A minibinder against a Paenibacillus anti-anti-sigma factor

The binder covers a mostly helical surface of the Paenibacillus anti-anti-sigma factor, where leucine, valine and isoleucine side chains lie beside a few polar and charged ones. Structures and binding outcomes here all come from computation, and none is an experimental finding.

Target sequence: MSSIMYDPQGNGKGIPIHYHSRPVGAYLYILLTGKLTYGYESRAKEGLRRAVRPAEGYMIDLSGLALIDSTGLGVLVHFVQTYCKDCRGVAVIVQDELMKELLAIAKLELLMPICESVQEAVQRLDEIGKGLEEGREE

Starting binder, 71 residues: SNVLEEIEEELEDLEEEGEEKLENGEMSLKEFFKLLEDLAKNFYKEKKKEGIEVSEKDVLIVLVPFILQFL

The predicted pose of the binder on its target:
């Protein structure tokens, strides 16, 4: 059981998703690769938990995902709930039209800026931060 | 009980009201999700008018997982 959780390349045995993170200014960029789907929720949450470092905001890049479903979207919502209660926000980076449509159907843009690039994500998070400093409320 | 339980119950009530239309194809999931979104946003506005402390983010964090159950 536990060895399956640590085998990211195992056929039918391991976690199909991989994480690469790096700082970008005051933010933490996290690239997801593989599949973020039913059956992998716990592994994905654990992988994100291990990747997270304190930051003013986060960018979760879906460009490397082969597949995401509603379970995977739930993992993104859980990330916001768990790691960004008081942060500037979590931006999602995605270019695939089908993934963007799924995000739109699920109304994820209500919780997370949906962006096509790191540059756009930084801009959106910076804009949110400026609004908070000015004390504006929606 | 608490404010977030109230919105969850209202979302459930709207689901119950729309169940037959969804099953019959008289209402699409997109239309249903718009109704849920409108309900959640109106709930926040009414609680704000009443002086009840709740953020829009907290209300929406109840809404979105609720929507995900249908996908």
């Amino acid at each position: 059981m536990s060895s399956i959780m640590y085998d990211p390349q195992g056929n039918g045995k391991g976690i199909p998703i991989h994480y690469h993170s790096r700082p970008v200014g005051a933010y933490l960029y996290i690239l997801l690769t593989g599949k973020l789907t039913y059956g992998y929720e716990s592994r994905a949450k654990e992988g994100l938990r291990r990747a997270v470092r304190p930051a003013e905001g986060y960018m979760i890049d879906l460009s490397g995902l082969a597949l995401i479903d509603s379970t995977g979207l739930g993992v993104l919502v859980h990330f916001v709930q768990t790691y960004c209660k008081d942060c500037r926000g979590v931006a999602v980076i995605v270019q695939d039209e089908l993934m963007k449509e799924l995000l739109a159907i699920a109304k994820l843009e209500l919780l997370m800026p949906i962006c096509e690039s790191v540059q756009e994500a930084v801009q959106r998070l910076d804009e949110i931060g400026k609004g908070l400093e000015e004390g504006r409320e929606e | 009980s608490n404010v977030l339980e109230e919105i969850e119950e209202e979302l459930e009530d709207l689901e119950e009201e729309g169940e037959e239309k969804l099953e019959n194809g008289e209402m699409s999931l997109k239309e249903f999700f718009k109704l849920l979104e409108d309900l959640a946003k109106n709930f926040y506005k009414e609680k704000k008018k009443e002086g009840i402390e709740v953020s829009e983010k907290d209300v929406l964090i109840v809404l979105v997982p609720f929507i995900l159950q249908f996908l």

The binder's second helix meets target E101, I105, K107 and L110, while its third runs across a patch that includes target L73, V77, A106 and L111. Each round mutates the best design so far, called the reference, and is judged against it. Mutations are always in the binder.

In round 1, L60F is predicted to improve binding. The leucine, in the third helix, rests against target L110, and the phenylalanine reaches both L110 and L111. The broader ring probably covers this nonpolar pair more fully. Binder K30 also comes to lie against target I105. This design becomes the reference.

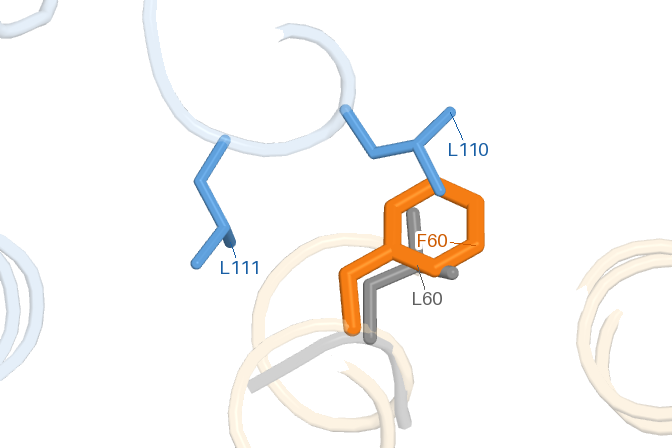
L60F beside target L110 and L111, with the old side chain gray, the new one orange and target residues blue. Each close-up shows one of several predicted models, with close polar atoms joined by dashes; the discussion ignores those that don't recur across predictions.

Round 2 tests K30R, and the predicted outcome is essentially no change in affinity. Arginine keeps this second-helix position against target I105 and adds a salt bridge to E101. An exposed ion pair may gain little over contact with water. The reference stays.

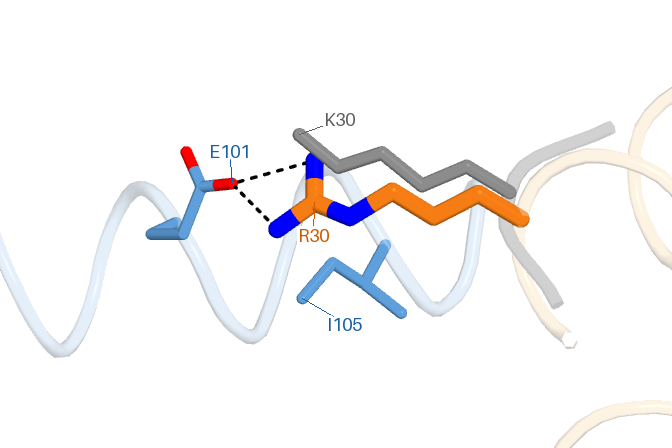
K30R with target E101 and I105.

Swap in F33P, in round 3, and the binder is expected to end up weaker. The phenylalanine lies on target I105, whereas the proline touches K107 instead. Lost nonpolar cover is a likely cause, and proline, which lacks a backbone NH, may also strain the second helix. The mutation is dropped.

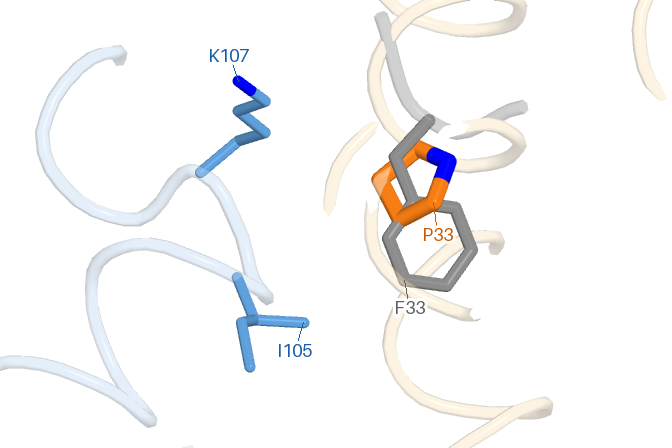
F33P with target I105 and K107.

Introduced together in round 4, F33L, I61V, I67L and L68V give a predicted affinity that is severely compromised. L33 only grazes target I105, and L67 keeps target K107 but loses A106. V61 and V68 retain their partners, while binder K30, E37 and F60 each lose a contact. All four side chains stay hydrophobic, so size and shape appear to matter, though no single mutation can be blamed. None is kept.

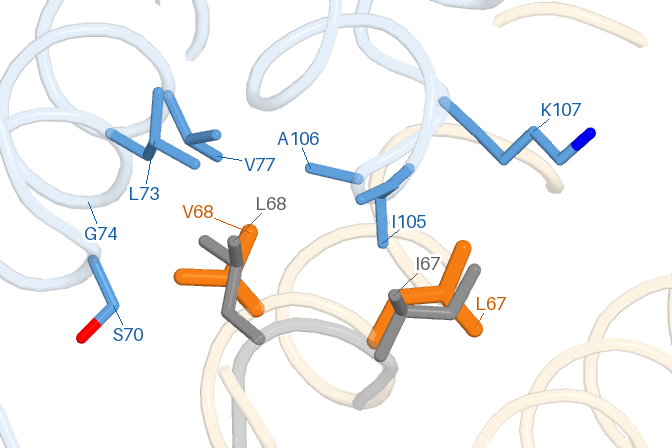
L68V and I67L with target S70, L73, G74, V77, I105, A106 and K107.

If the binder is given I61Y, in round 5, it is predicted to bind much as before. The tyrosine, in the third helix, adds target V80 to the isoleucine's contacts with Q81 and L111. However, binder K30 leaves target I105, F60 leaves L111, and K57 loses its hydrogen bond to the C84 backbone. The gain and losses may cancel, and I61 remains.

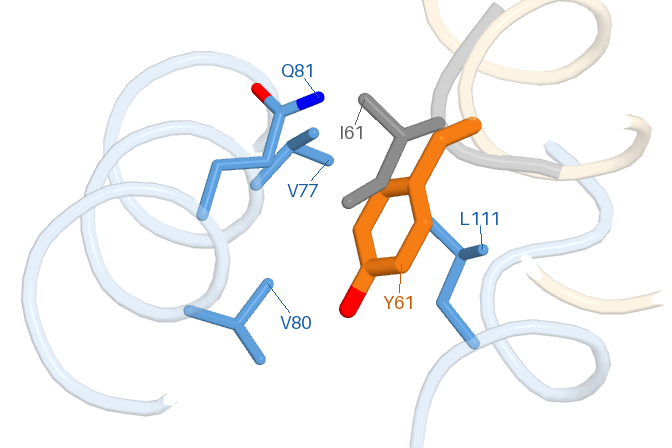
I61Y with target V77, V80, Q81 and L111.

In round 6, G18A, L36A, K57R and F60I together are predicted to weaken binding sharply. Positions 18 and 36 make no steady target contact before or after, so any effect there probably acts through the binder's fold. R57 keeps the hydrogen bond to the target C84 backbone and adds one to that of K85. I60 still meets target L110 and L111, but binder V64 loses L111 and K30 loses I105. The extra hydrogen bond does not rescue the set, which is discarded.

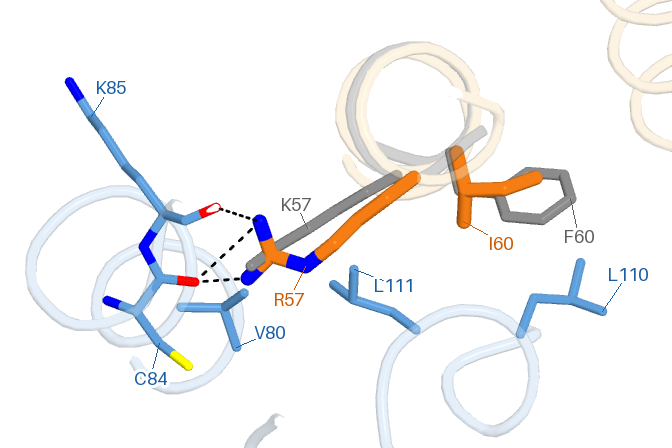
K57R and F60I with target V80, C84, K85, L110 and L111.

Round 7 combines E37N, K41R, K57I and F60S, and the predicted outcome is a large loss of affinity. The variant has no reliably modelled position on the target, so its contacts cannot be read. Chemically, N37 lacks the charge that pairs E37 with target K107, I57 cannot make the lysine's hydrogen bond, and S60 offers little to the target's leucines. Binder K41 only brushes target L110 to begin with. The cause cannot be narrowed down, and the reference stands.

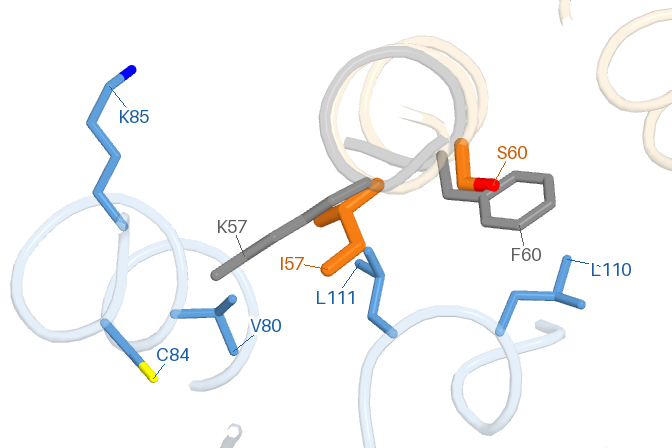
K57I and F60S, with the variant laid onto the reference's pose, near target V80, C84, K85, L110 and L111.

Swap in L71I, in round 8, and the binder is expected to bind much like the reference. This last residue, just past the third helix, keeps target I105 and A106 and gains S70. A chain end may be flexible enough to fit either shape. L71 stays.

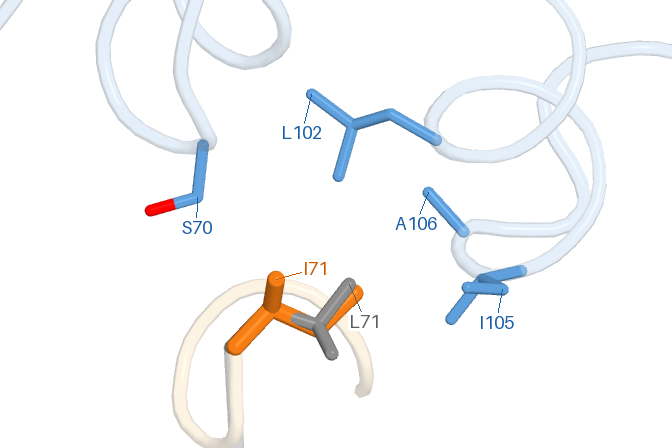
L71I with target S70, L102, I105 and A106.

Introduced alone in round 9, F60I gives a predicted affinity that is compromised. Isoleucine touches target L110 and L111, as phenylalanine does, but binder V64 again loses L111. Together with round 1, this suggests that the ring fills the site better than either aliphatic side chain. The predicted loss is smaller than in round 6, so the other mutations there probably added to it. F60 stays.

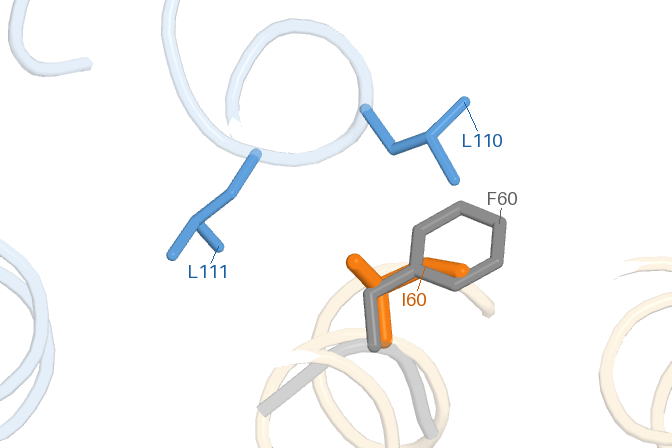
F60I with target L110 and L111.

If the binder is given K30R, K34D, K57Q and P65N, in round 10, it is predicted to bind better. R30 trades contact with target I105 for a salt bridge to E101. Position 34, in the second helix, goes from no steady contact to a salt bridge with target K107, which binder V64 now also touches. Q57 gives up the hydrogen bond to target C84, and N65 only skims V77, on which the proline rested. Placing an acid near the target's lysine and removing a helical proline could both help, but neither is tested alone, and K30R by itself is predicted to be neutral. All four enter the new reference.

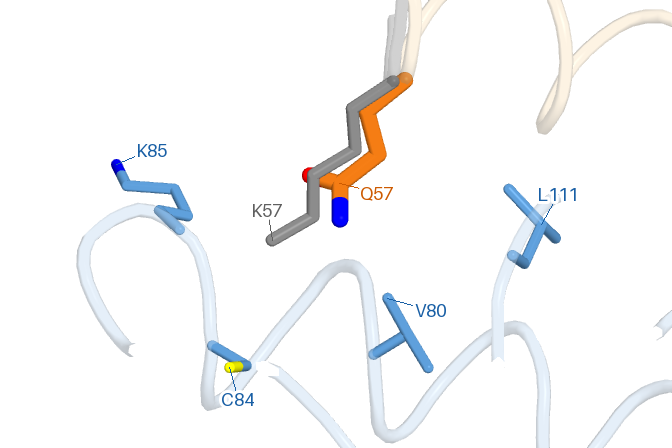
K57Q with target V80, C84, K85 and L111.

In round 11, Q57F has no appreciable effect on predicted binding. The glutamine, early in the third helix, sits loosely by target V80, C84 and L111. The ring settles on V80 and L111, but binder F60 loses L111, so one contact may simply replace another. Q57 is retained.

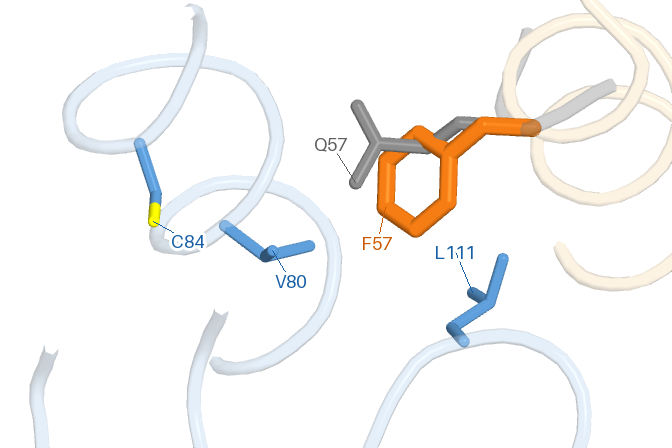
Q57F with target V80, C84 and L111.

Round 12 tests L71M, and the predicted outcome is about the same affinity. Leucine in this reference touches target A106, and the longer methionine also reaches L102 and I105. As in round 8, extra contact at the chain end seems to be worth little. The reference is unchanged.

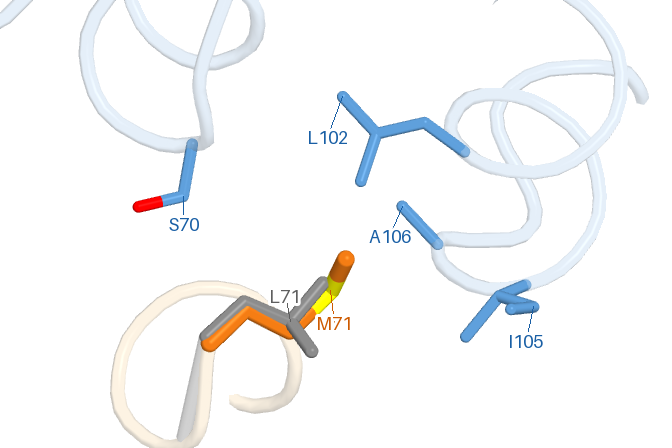
L71M with target S70, L102, I105 and A106.

Swap in Q57E, in round 13, and the binder is expected to end up level with the reference. Like glutamine, glutamate makes only glancing contact with target V80, C84 and L111, and its charge probably stays in water. It is not adopted.

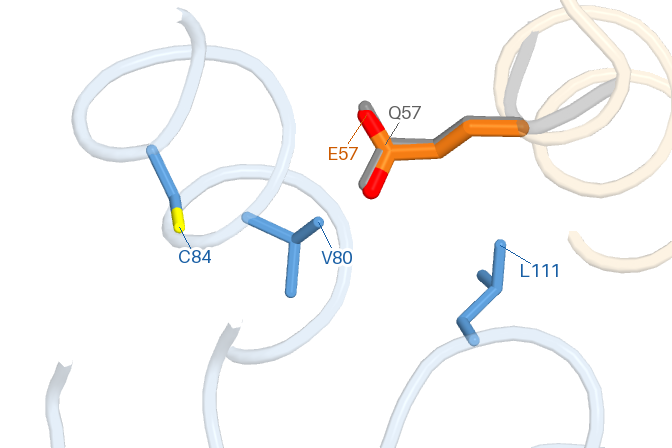
Q57E with target V80, C84 and L111.

Introduced in round 14, R30M gives a predicted affinity that is conserved. The salt bridge to target E101 gives way to nonpolar contact with I105. This agrees with round 2, where the same bridge brings no clear benefit. R30 remains.

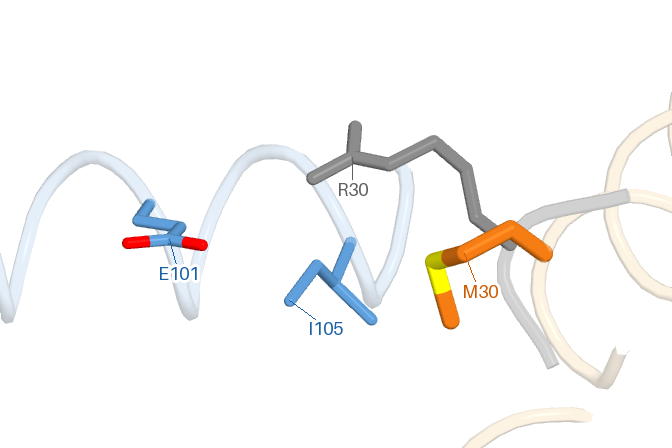
R30M with target E101 and I105.

If the binder is given F33Q, D34Q, E37W and Q57M, in round 15, it is predicted to bind far worse. Both salt bridges to target K107 disappear, as Q34 hardly reaches it and W37 keeps only L110. Q33 still meets target I105, but with a polar side chain. M57 lies on target L111, which binder F60 loses. Leaving the lysine unpaired is a plausible cause, though it cannot be separated from the other changes. The set is dropped.

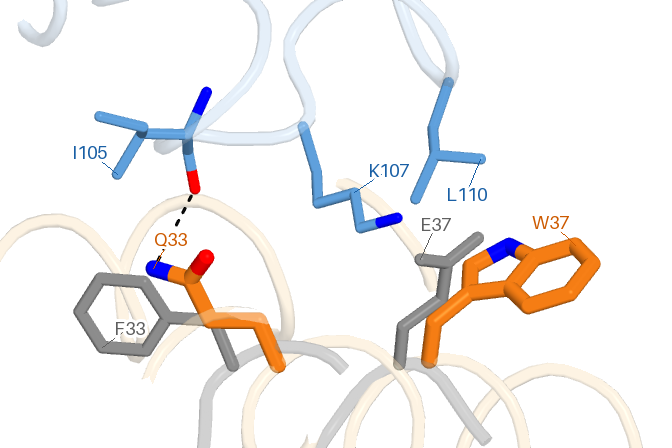
E37W and F33Q with target I105, K107 and L110.

In round 16, N65S leaves predicted binding about the same. Both small polar side chains sit in the third helix just within reach of target V77, so neither seems to contribute much directly. N65 stays.

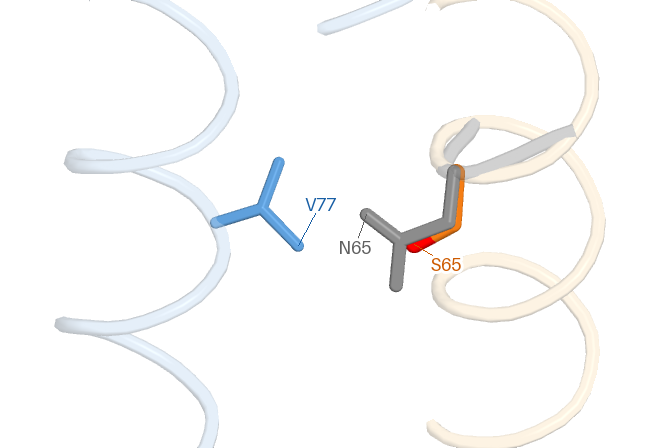
N65S with target V77.

The best design is the round 10 reference, carrying K30R, K34D, K57Q, L60F and P65N. It is predicted to bind far better than the starting binder, with a confidently modelled interface.

Final binder: SNVLEEIEEELEDLEEEGEEKLENGEMSLREFFDLLEDLAKNFYKEKKKEGIEVSEQDVFIVLVNFILQFL

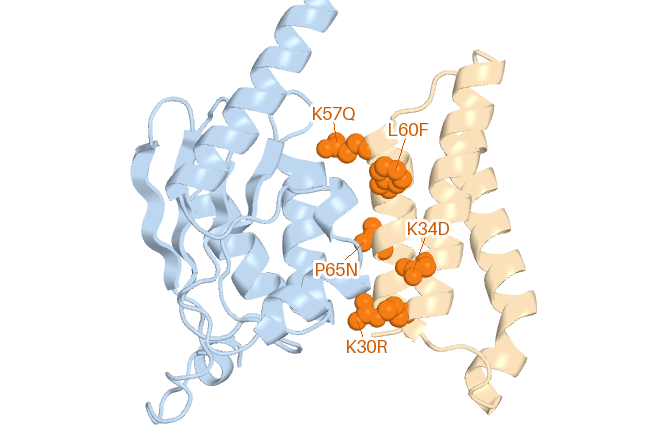
The final complex, with the target pale blue, the binder pale orange and side chains that differ from the start as orange spheres.

For this target, the predictions favor a well-fitted hydrophobic face with acidic residues beside it. The clearest preferences are phenylalanine at binder position 60, over target L110 and L111, and phenylalanine rather than proline at 33, over target I105. Binder I61, V64, I67 and L68 complete the face, covering target L73, V77, A106 and L111. Binder D34 and E37 pair with target K107, although their support comes only from combined mutations.

Binder positions 30, 57, 65 and 71 tolerate the single swaps tried, and 61 accepts tyrosine, but added contacts at these sites bring no predicted gain. The predictions argue against an aliphatic residue at 60 or proline at 33 and, less directly, against trimming several hydrophobic side chains at once or removing the acids around target K107.